Student: The target is a NIPSNAP domain-containing protein from Actinomycetes: MFYEIRRYRTWPGMRDEWVEYMEGTVIPYMTGHGMAVVASLIDAEDPDGYLTMRRFASEAQHERVYAAVYETDRWKNEIYPMVEKLLDLDAVTVTRAAPTPHSPQP

The starting minibinder is: VKPSRRELRRLFREFRRAYRRYQAAHAAGDEAEMERQAKIGHRAKRRIEAAPEEEARRVGEEFGLGPDRLIEQAREIFARLV

In silico complex, binder last:
Amino acid sequence: MFYEIRRYRTWPGMRDEWVEYMEGTVIPYMTGHGMAVVASLIDAEDPDGYLTMRRFASEAQHERVYAAVYETDRWKNEIYPMVEKLLDLDAVTVTRAAPTPHSPQP
Amino acid sequence: VKPSRRELRRLFREFRRAYRRYQAAHAAGDEAEMERQAKIGHRAKRRIEAAPEEEARRVGEEFGLGPDRLIEQAREIFARLV
Repeated sequence: MFYEIRRYRTWPGMRDEWVEYMEGTVIPYMTGHGMAVVASLIDAEDPDGYLTMRRFASEAQHERVYAAVYETDRWKNEIYPMVEKLLDLDAVTVTRAAPTPHSPQP
Repeated sequence: VKPSRRELRRLFREFRRAYRRYQAAHAAGDEAEMERQAKIGHRAKRRIEAAPEEEARRVGEEFGLGPDRLIEQAREIFARLV
């Protein structure tokens, strides 16, 4: 089991719109395709900063979920174009993390 | 700053190379390489977009990357940046 911790930056002034789109459209779409999205967070110090976390049972499950989410017409033709308008995709970072033995599980 | 015509040719070559390497990484199951090449292609496309549309269209056609093809390939490989 491992997590992906993703940090995004929105274009200036776009974070409220991004959060609304992320929570209203993107997260339901991702969870509907089997992705465990476990956090939706705004950065307390960077007004354009946003964080999210995903949980995966294995590398194989990660590969299956990623194919299911990203290789659809809806993602390519509807969701991704909206994301590009709201996020600075050059500022995306991803940290892969394993839980400690006694970590609370979000 | 707008890229020169020479710089535009370099940027289209860079995007085409990133797309090919992304496809090879996808076939190999190399997700870290897919992400790396998607970022390279994304930066190249952003710089292409700084050029006047007509100039970018003409240069892109020299590389088989007219506007529709460029958008199609970009959507394919940039999806995983999110």

Tutor: Every structure and change in binding here is predicted rather than measured.

Student: True or false: with Ala32Arg, the binder is no longer predicted to bind as well as the starting design.

Tutor: False; predicted binding is about equal. Neither side chain, on helix 2, steadily touches the target. The start remains our working design.

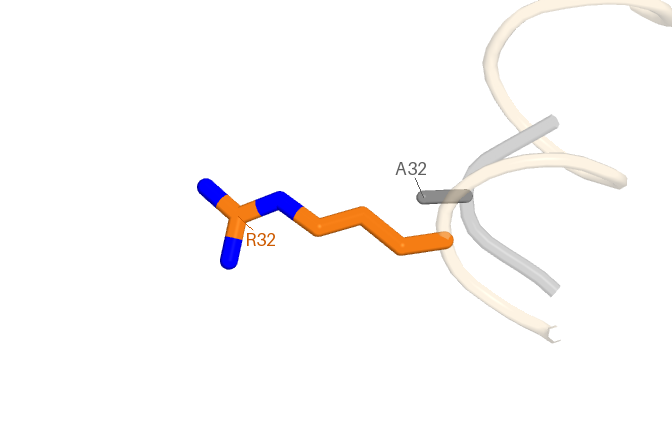
Ala32Arg, with the old side chain gray and the new orange; target residues, blue elsewhere, are too distant to draw. Throughout, dashed lines are the polar contacts of just the one model drawn; the discussion ignores those that don't recur across predictions.

Student: Should Ala79Glu be considered a downgrade?

Tutor: Yes, a predicted downgrade. Ala79, on helix 4, rests against target Tyr70, while the variant cannot be placed reliably. A larger, charged group probably suits that aromatic surface poorly.

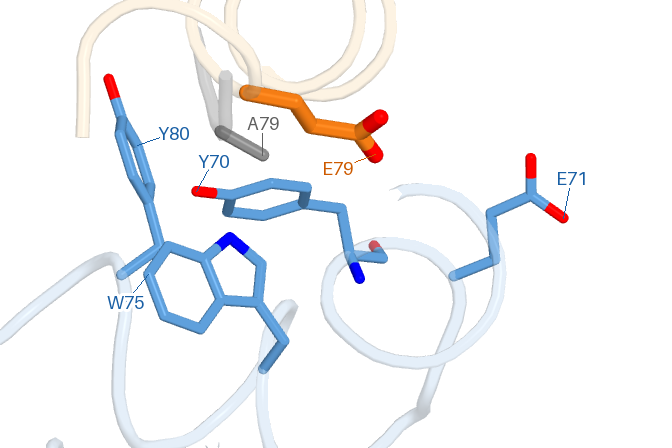
Ala79Glu with target Tyr70, Glu71, Trp75 and Tyr80.

Student: Would the Arg80Lys variant be expected to bind less well?

Tutor: Yes, weaker binding is predicted. Arg80 lies against target Tyr70 and forms a salt bridge with target Glu71; with lysine, the pose is uncertain. The charge is preserved, so arginine's reach or flat tip may matter.

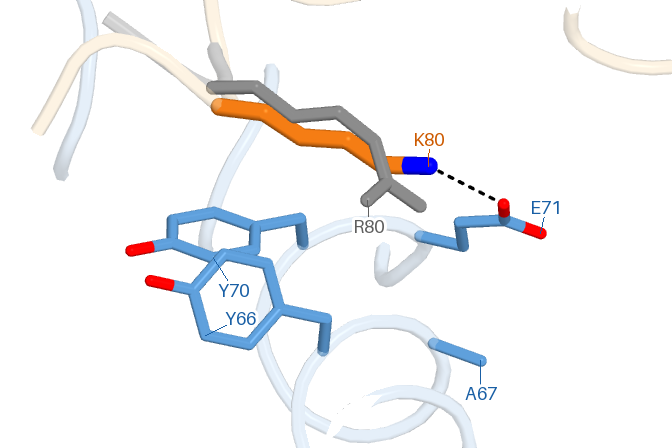
Arg80Lys with target Tyr66, Tyr70 and Glu71.

Student: Does Val82Tyr retain less predicted affinity than the working design?

Tutor: Yes, less is predicted. The terminal Val82 nestles against target Trp75, Val83 and Leu89, while its backbone hydrogen-bonds to target Arg6, Tyr8, Arg54 and Tyr70. Tyrosine yields no dependable pose, perhaps because its bulk displaces that backbone.

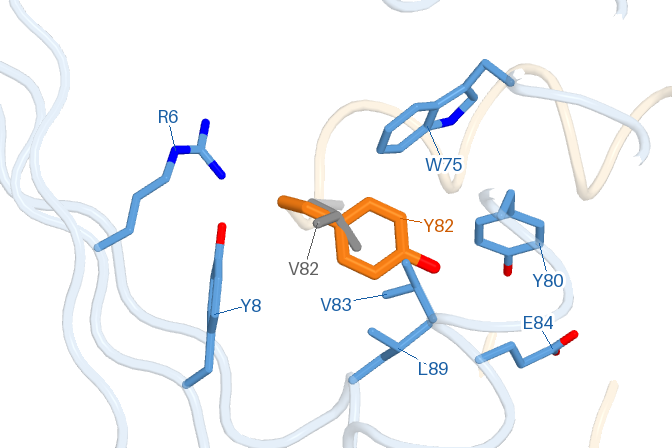
Val82Tyr with target Arg6, Tyr8, Trp75, Val83 and Leu89.

Student: True or false: Glu31Thr weakens predicted binding.

Tutor: False; computed binding is similar. Glu31, on helix 2, hydrogen-bonds to target His62 but sits near the like-charged target Glu63. Threonine only grazes both, and binder Val82 loses its bonds to target Arg6 and Tyr8. Reduced repulsion may offset the losses. Glu31 stays.

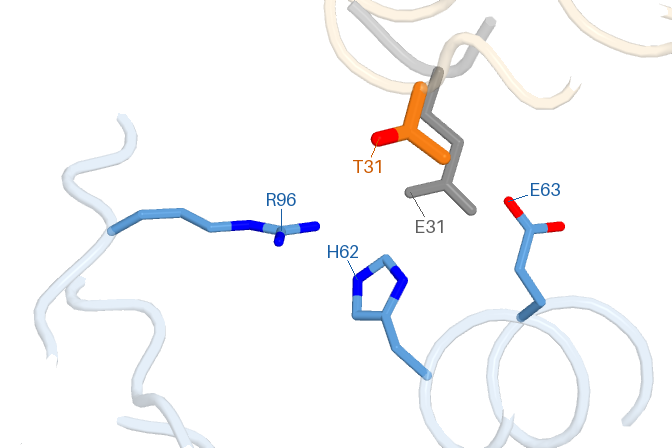
Glu31Thr with target His62, Glu63 and Arg96.

Student: Is Glu31Tyr a downgrade?

Tutor: No, it is modelled as a lateral move. Tyrosine leans on target His62 and Glu63, while binder Glu35 and Leu81 gain contact with target Val94 and Leu89, respectively. The added contacts bring no clear benefit, so the working design stands.

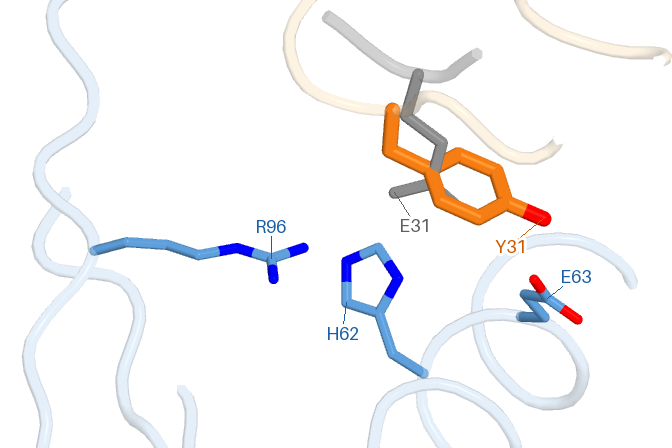
Glu31Tyr with target His62, Glu63 and Arg96.

Student: Would Ala50Glu/Arg75Ala be expected to bind less well?

Tutor: No, comparable binding is expected. Position 50, on helix 2, has no lasting contact either way. On helix 4, Arg75 only skims the target, whereas alanine settles against its Lys76 and Tyr80. Elsewhere, binder Arg43 gains a salt bridge to target Asp90, but binder His26 and Glu31 lose hydrogen bonds. Neither mutation is kept.

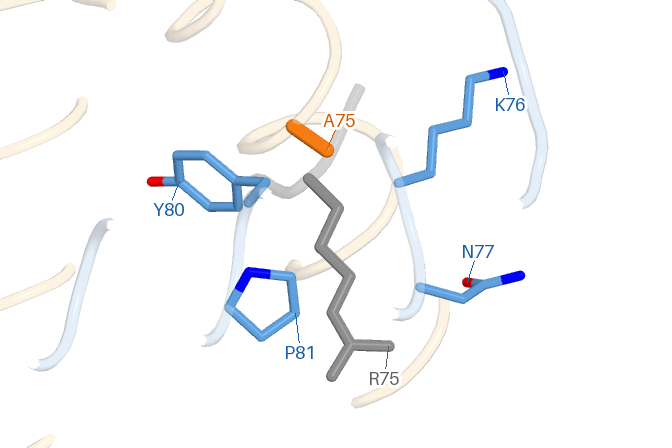
Arg75Ala with target Lys76, Asn77, Tyr80 and Pro81.

Student: Does Arg75Asp retain less predicted affinity?

Tutor: Yes, its computed affinity is lower. Arginine's light contact gives way to an unresolved pose. Since alanine is tolerated, the trouble probably lies in aspartate itself, a short, charged residue beside target Tyr80.

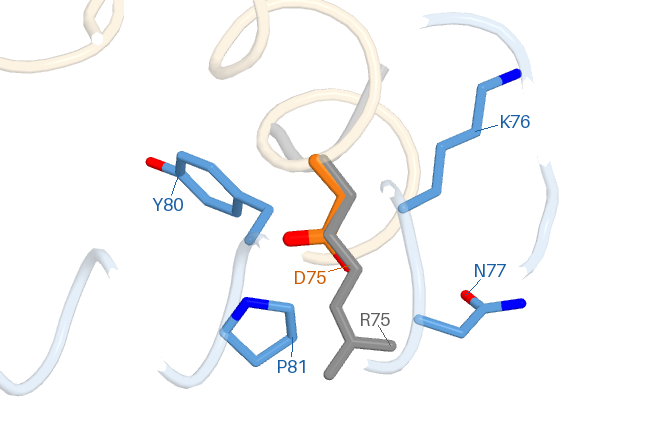
Arg75Asp laid onto the earlier design's pose, with target Lys76, Asn77 and Tyr80.

Student: True or false: with Arg43Lys/Val82His, the binder is no longer expected to bind as well.

Tutor: True, it is predicted to bind less well, and its placement is unclear. Arg43, on helix 2, only brushes target Asp90, whereas Val82 is extensively anchored. Losing valine is the likelier cause, though this round cannot separate the two.

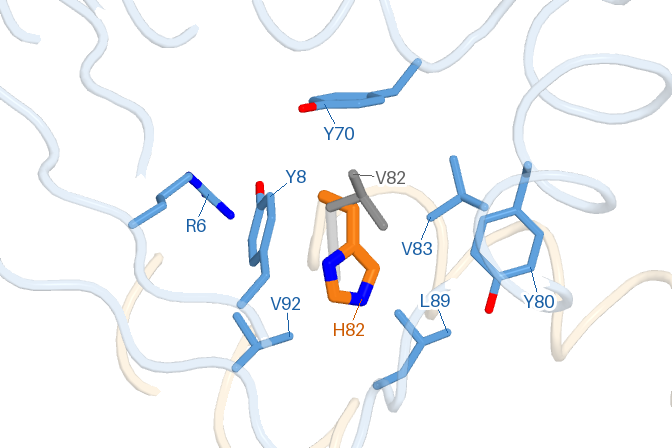
Val82His with target Arg6, Tyr8, Val83 and Leu89.

Student: Should His42Trp count as a downgrade?

Tutor: No, a predicted upgrade. His42, on helix 2, touches target Leu89 and hydrogen-bonds to target Asp90. Tryptophan gives up that bond but spreads across target Trp11, Leu89 and Asp90, so its broader ring plausibly buries more surface. Binder Lys39 and Arg43 gain bonds to Asp90, although binder Arg46 loses its salt bridge to target Asp88. This becomes the working design.

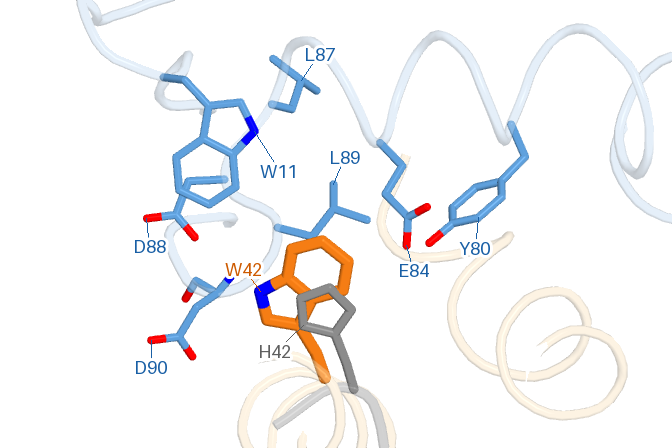
His42Trp with target Trp11, Asp88, Leu89 and Asp90.

Student: Would the Glu31Thr/Trp42Arg variant be expected to bind less well?

Tutor: Yes, far weaker binding is predicted, with no trustworthy pose. The mutations remove both the tryptophan ring and a salt bridge that Glu31 now makes with target Arg96. Glu31Thr alone changes little in the starting design, which points toward position 42 without proving it.

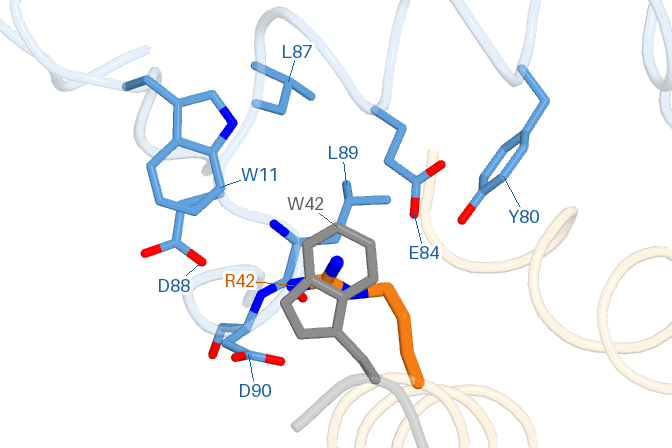
Trp42Arg with target Trp11, Asp88, Leu89 and Asp90.

Student: Does Leu81Arg retain less computed affinity than the working design?

Tutor: Yes, far less is predicted. Leu81, ending helix 4, meets target Leu89, and its backbone hydrogen-bonds to target Arg6. The variant finds no convincing fit, perhaps because it replaces a hydrophobic contact with a positive charge near Arg6.

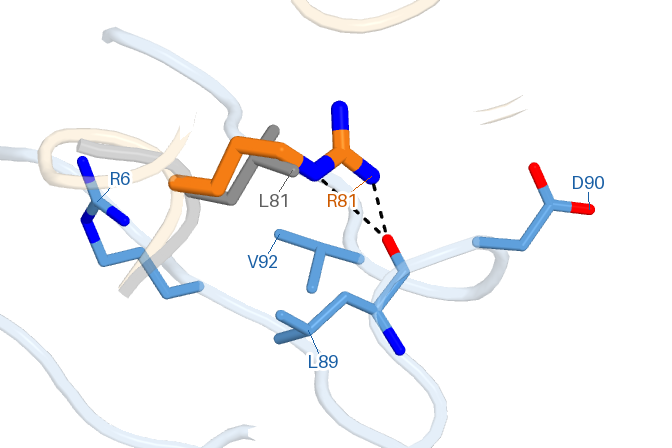
Leu81Arg with target Arg6, Leu89, Asp90 and Val92.

Student: True or false: Glu35Gln/Arg75Pro weakens predicted binding.

Tutor: False; modelled binding is far better. Position 35, on helix 2, grazes target Val92 and Val94 before and after. Arg75 by now hydrogen-bonds to target Asn77 and touches target Tyr80. Proline instead fits against target Lys76 and Tyr80, with a backbone hydrogen bond to target Trp75.

Binder Ala74 and Ala79 also gain contact with target Tyr80 and Trp75, respectively, and binder Trp42 hydrogen-bonds to target Asp88. Proline's compact ring may seat helix 4 more closely, but this round isolates neither mutation. Both are carried forward.

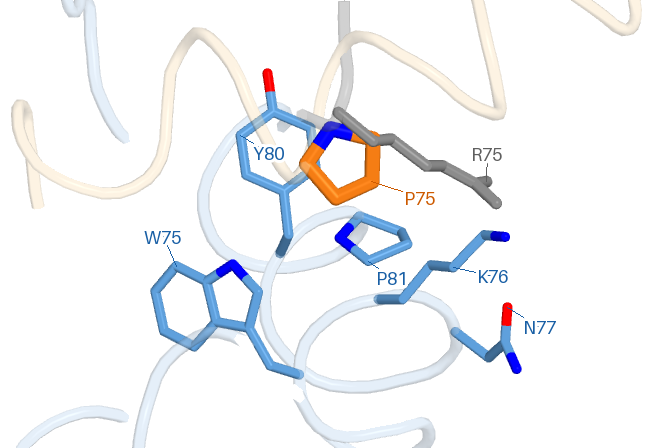
Arg75Pro with target Trp75, Lys76, Asn77 and Tyr80.

Student: Is Glu72Gly/Leu81Gln a downgrade?

Tutor: Yes, a large predicted downgrade that leaves the pose in doubt. Glu72 makes no steady contact, but glycine could loosen helix 4. Glutamine replaces the leucine lying against target Leu89 with a polar group. Either or both could be responsible.

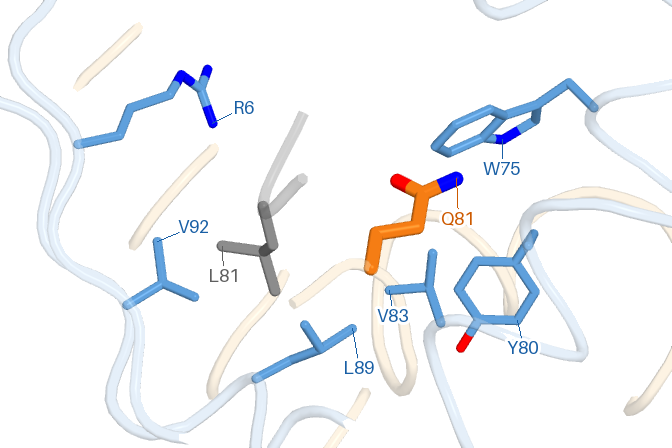
Leu81Gln laid onto the earlier design's pose, with target Arg6, Leu89 and Val92.

Student: Would Gln73Val be expected to bind less well?

Tutor: No, better binding is expected. Neither residue at this helix 4 position steadily touches the target. Binder Gln35 gains contact with target Val94, but the contacts do not really explain the improvement. Val73 joins the working design.

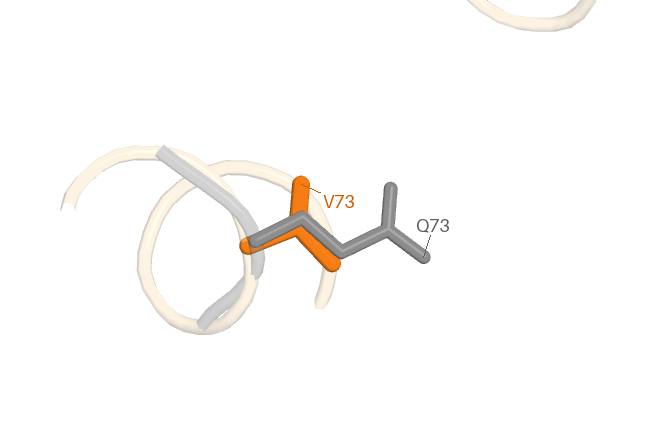
Gln73Val, with no target residue close enough to draw.

Student: Does Pro75Gln retain less predicted affinity?

Tutor: Yes, computed affinity falls sharply. Glutamine still touches target Lys76 and Tyr80, and hydrogen-bonds to the Lys76 backbone, but the bond to target Trp75 disappears. Binder Trp42, Ala74 and Phe78 also lose interactions, though binder Leu81 and Val82 gain backbone bonds. This single mutation suggests that proline's shape helps organize the wider interface. Pro75 stays.

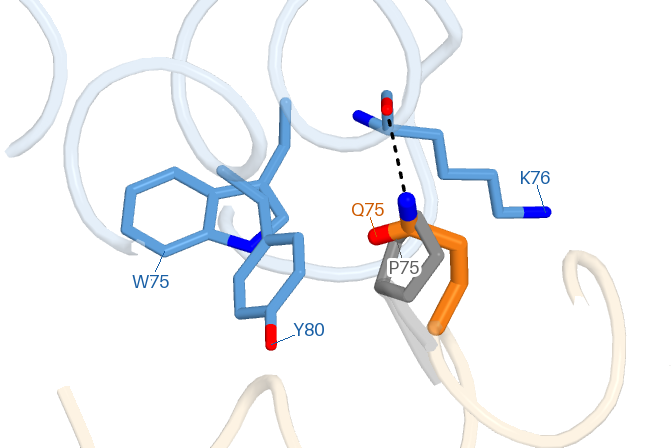
Pro75Gln with target Trp75, Lys76 and Tyr80.

Student: Which design is best overall?

Tutor: Glu35Gln/His42Trp/Gln73Val/Arg75Pro, predicted to bind far better than the start: VKPSRRELRRLFREFRRAYRRYQAAHAAGDEAEMQRQAKIGWRAKRRIEAAPEEEARRVGEEFGLGPDRLIEVAPEIFARLV

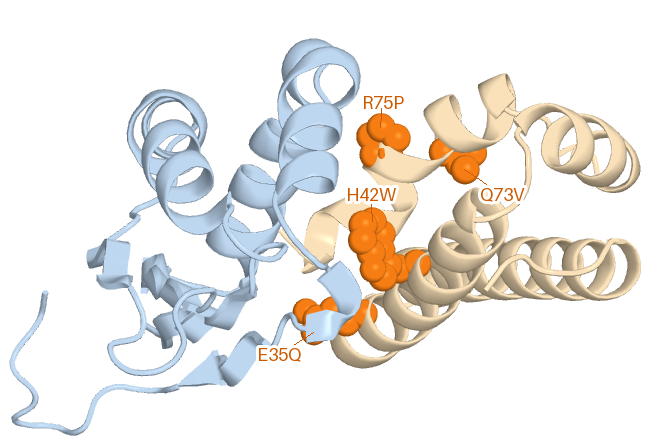
The final complex, with the target pale blue, the binder pale orange and side chains that differ from the start as orange spheres.

Student: What does this target want from a binder?

Tutor: The predictions favor a close, largely hydrophobic fit along helix 4 and the terminus. Binder Pro75, Phe78, a small Ala79 and Arg80 cover the target's aromatic Tyr70, Trp75 and Tyr80. Binder Leu81 and Val82 bring aliphatic side chains to target Leu89, with the terminal backbone bonding to target Arg6, Tyr8 and Arg54.

On helix 2, they favor tryptophan at 42, against target Trp11 and Leu89, with binder Lys39 and Arg43 engaging target Asp90. Valine at binder position 73 helps for unclear reasons, while positions 31 and 32 tolerate the single mutations tried.

They disfavor aspartate or glutamine at 75, glutamate at 79, lysine at 80, arginine at 81 and tyrosine at 82. Paired mutations also cast doubt on arginine at 42, glutamine at 81 and histidine at 82.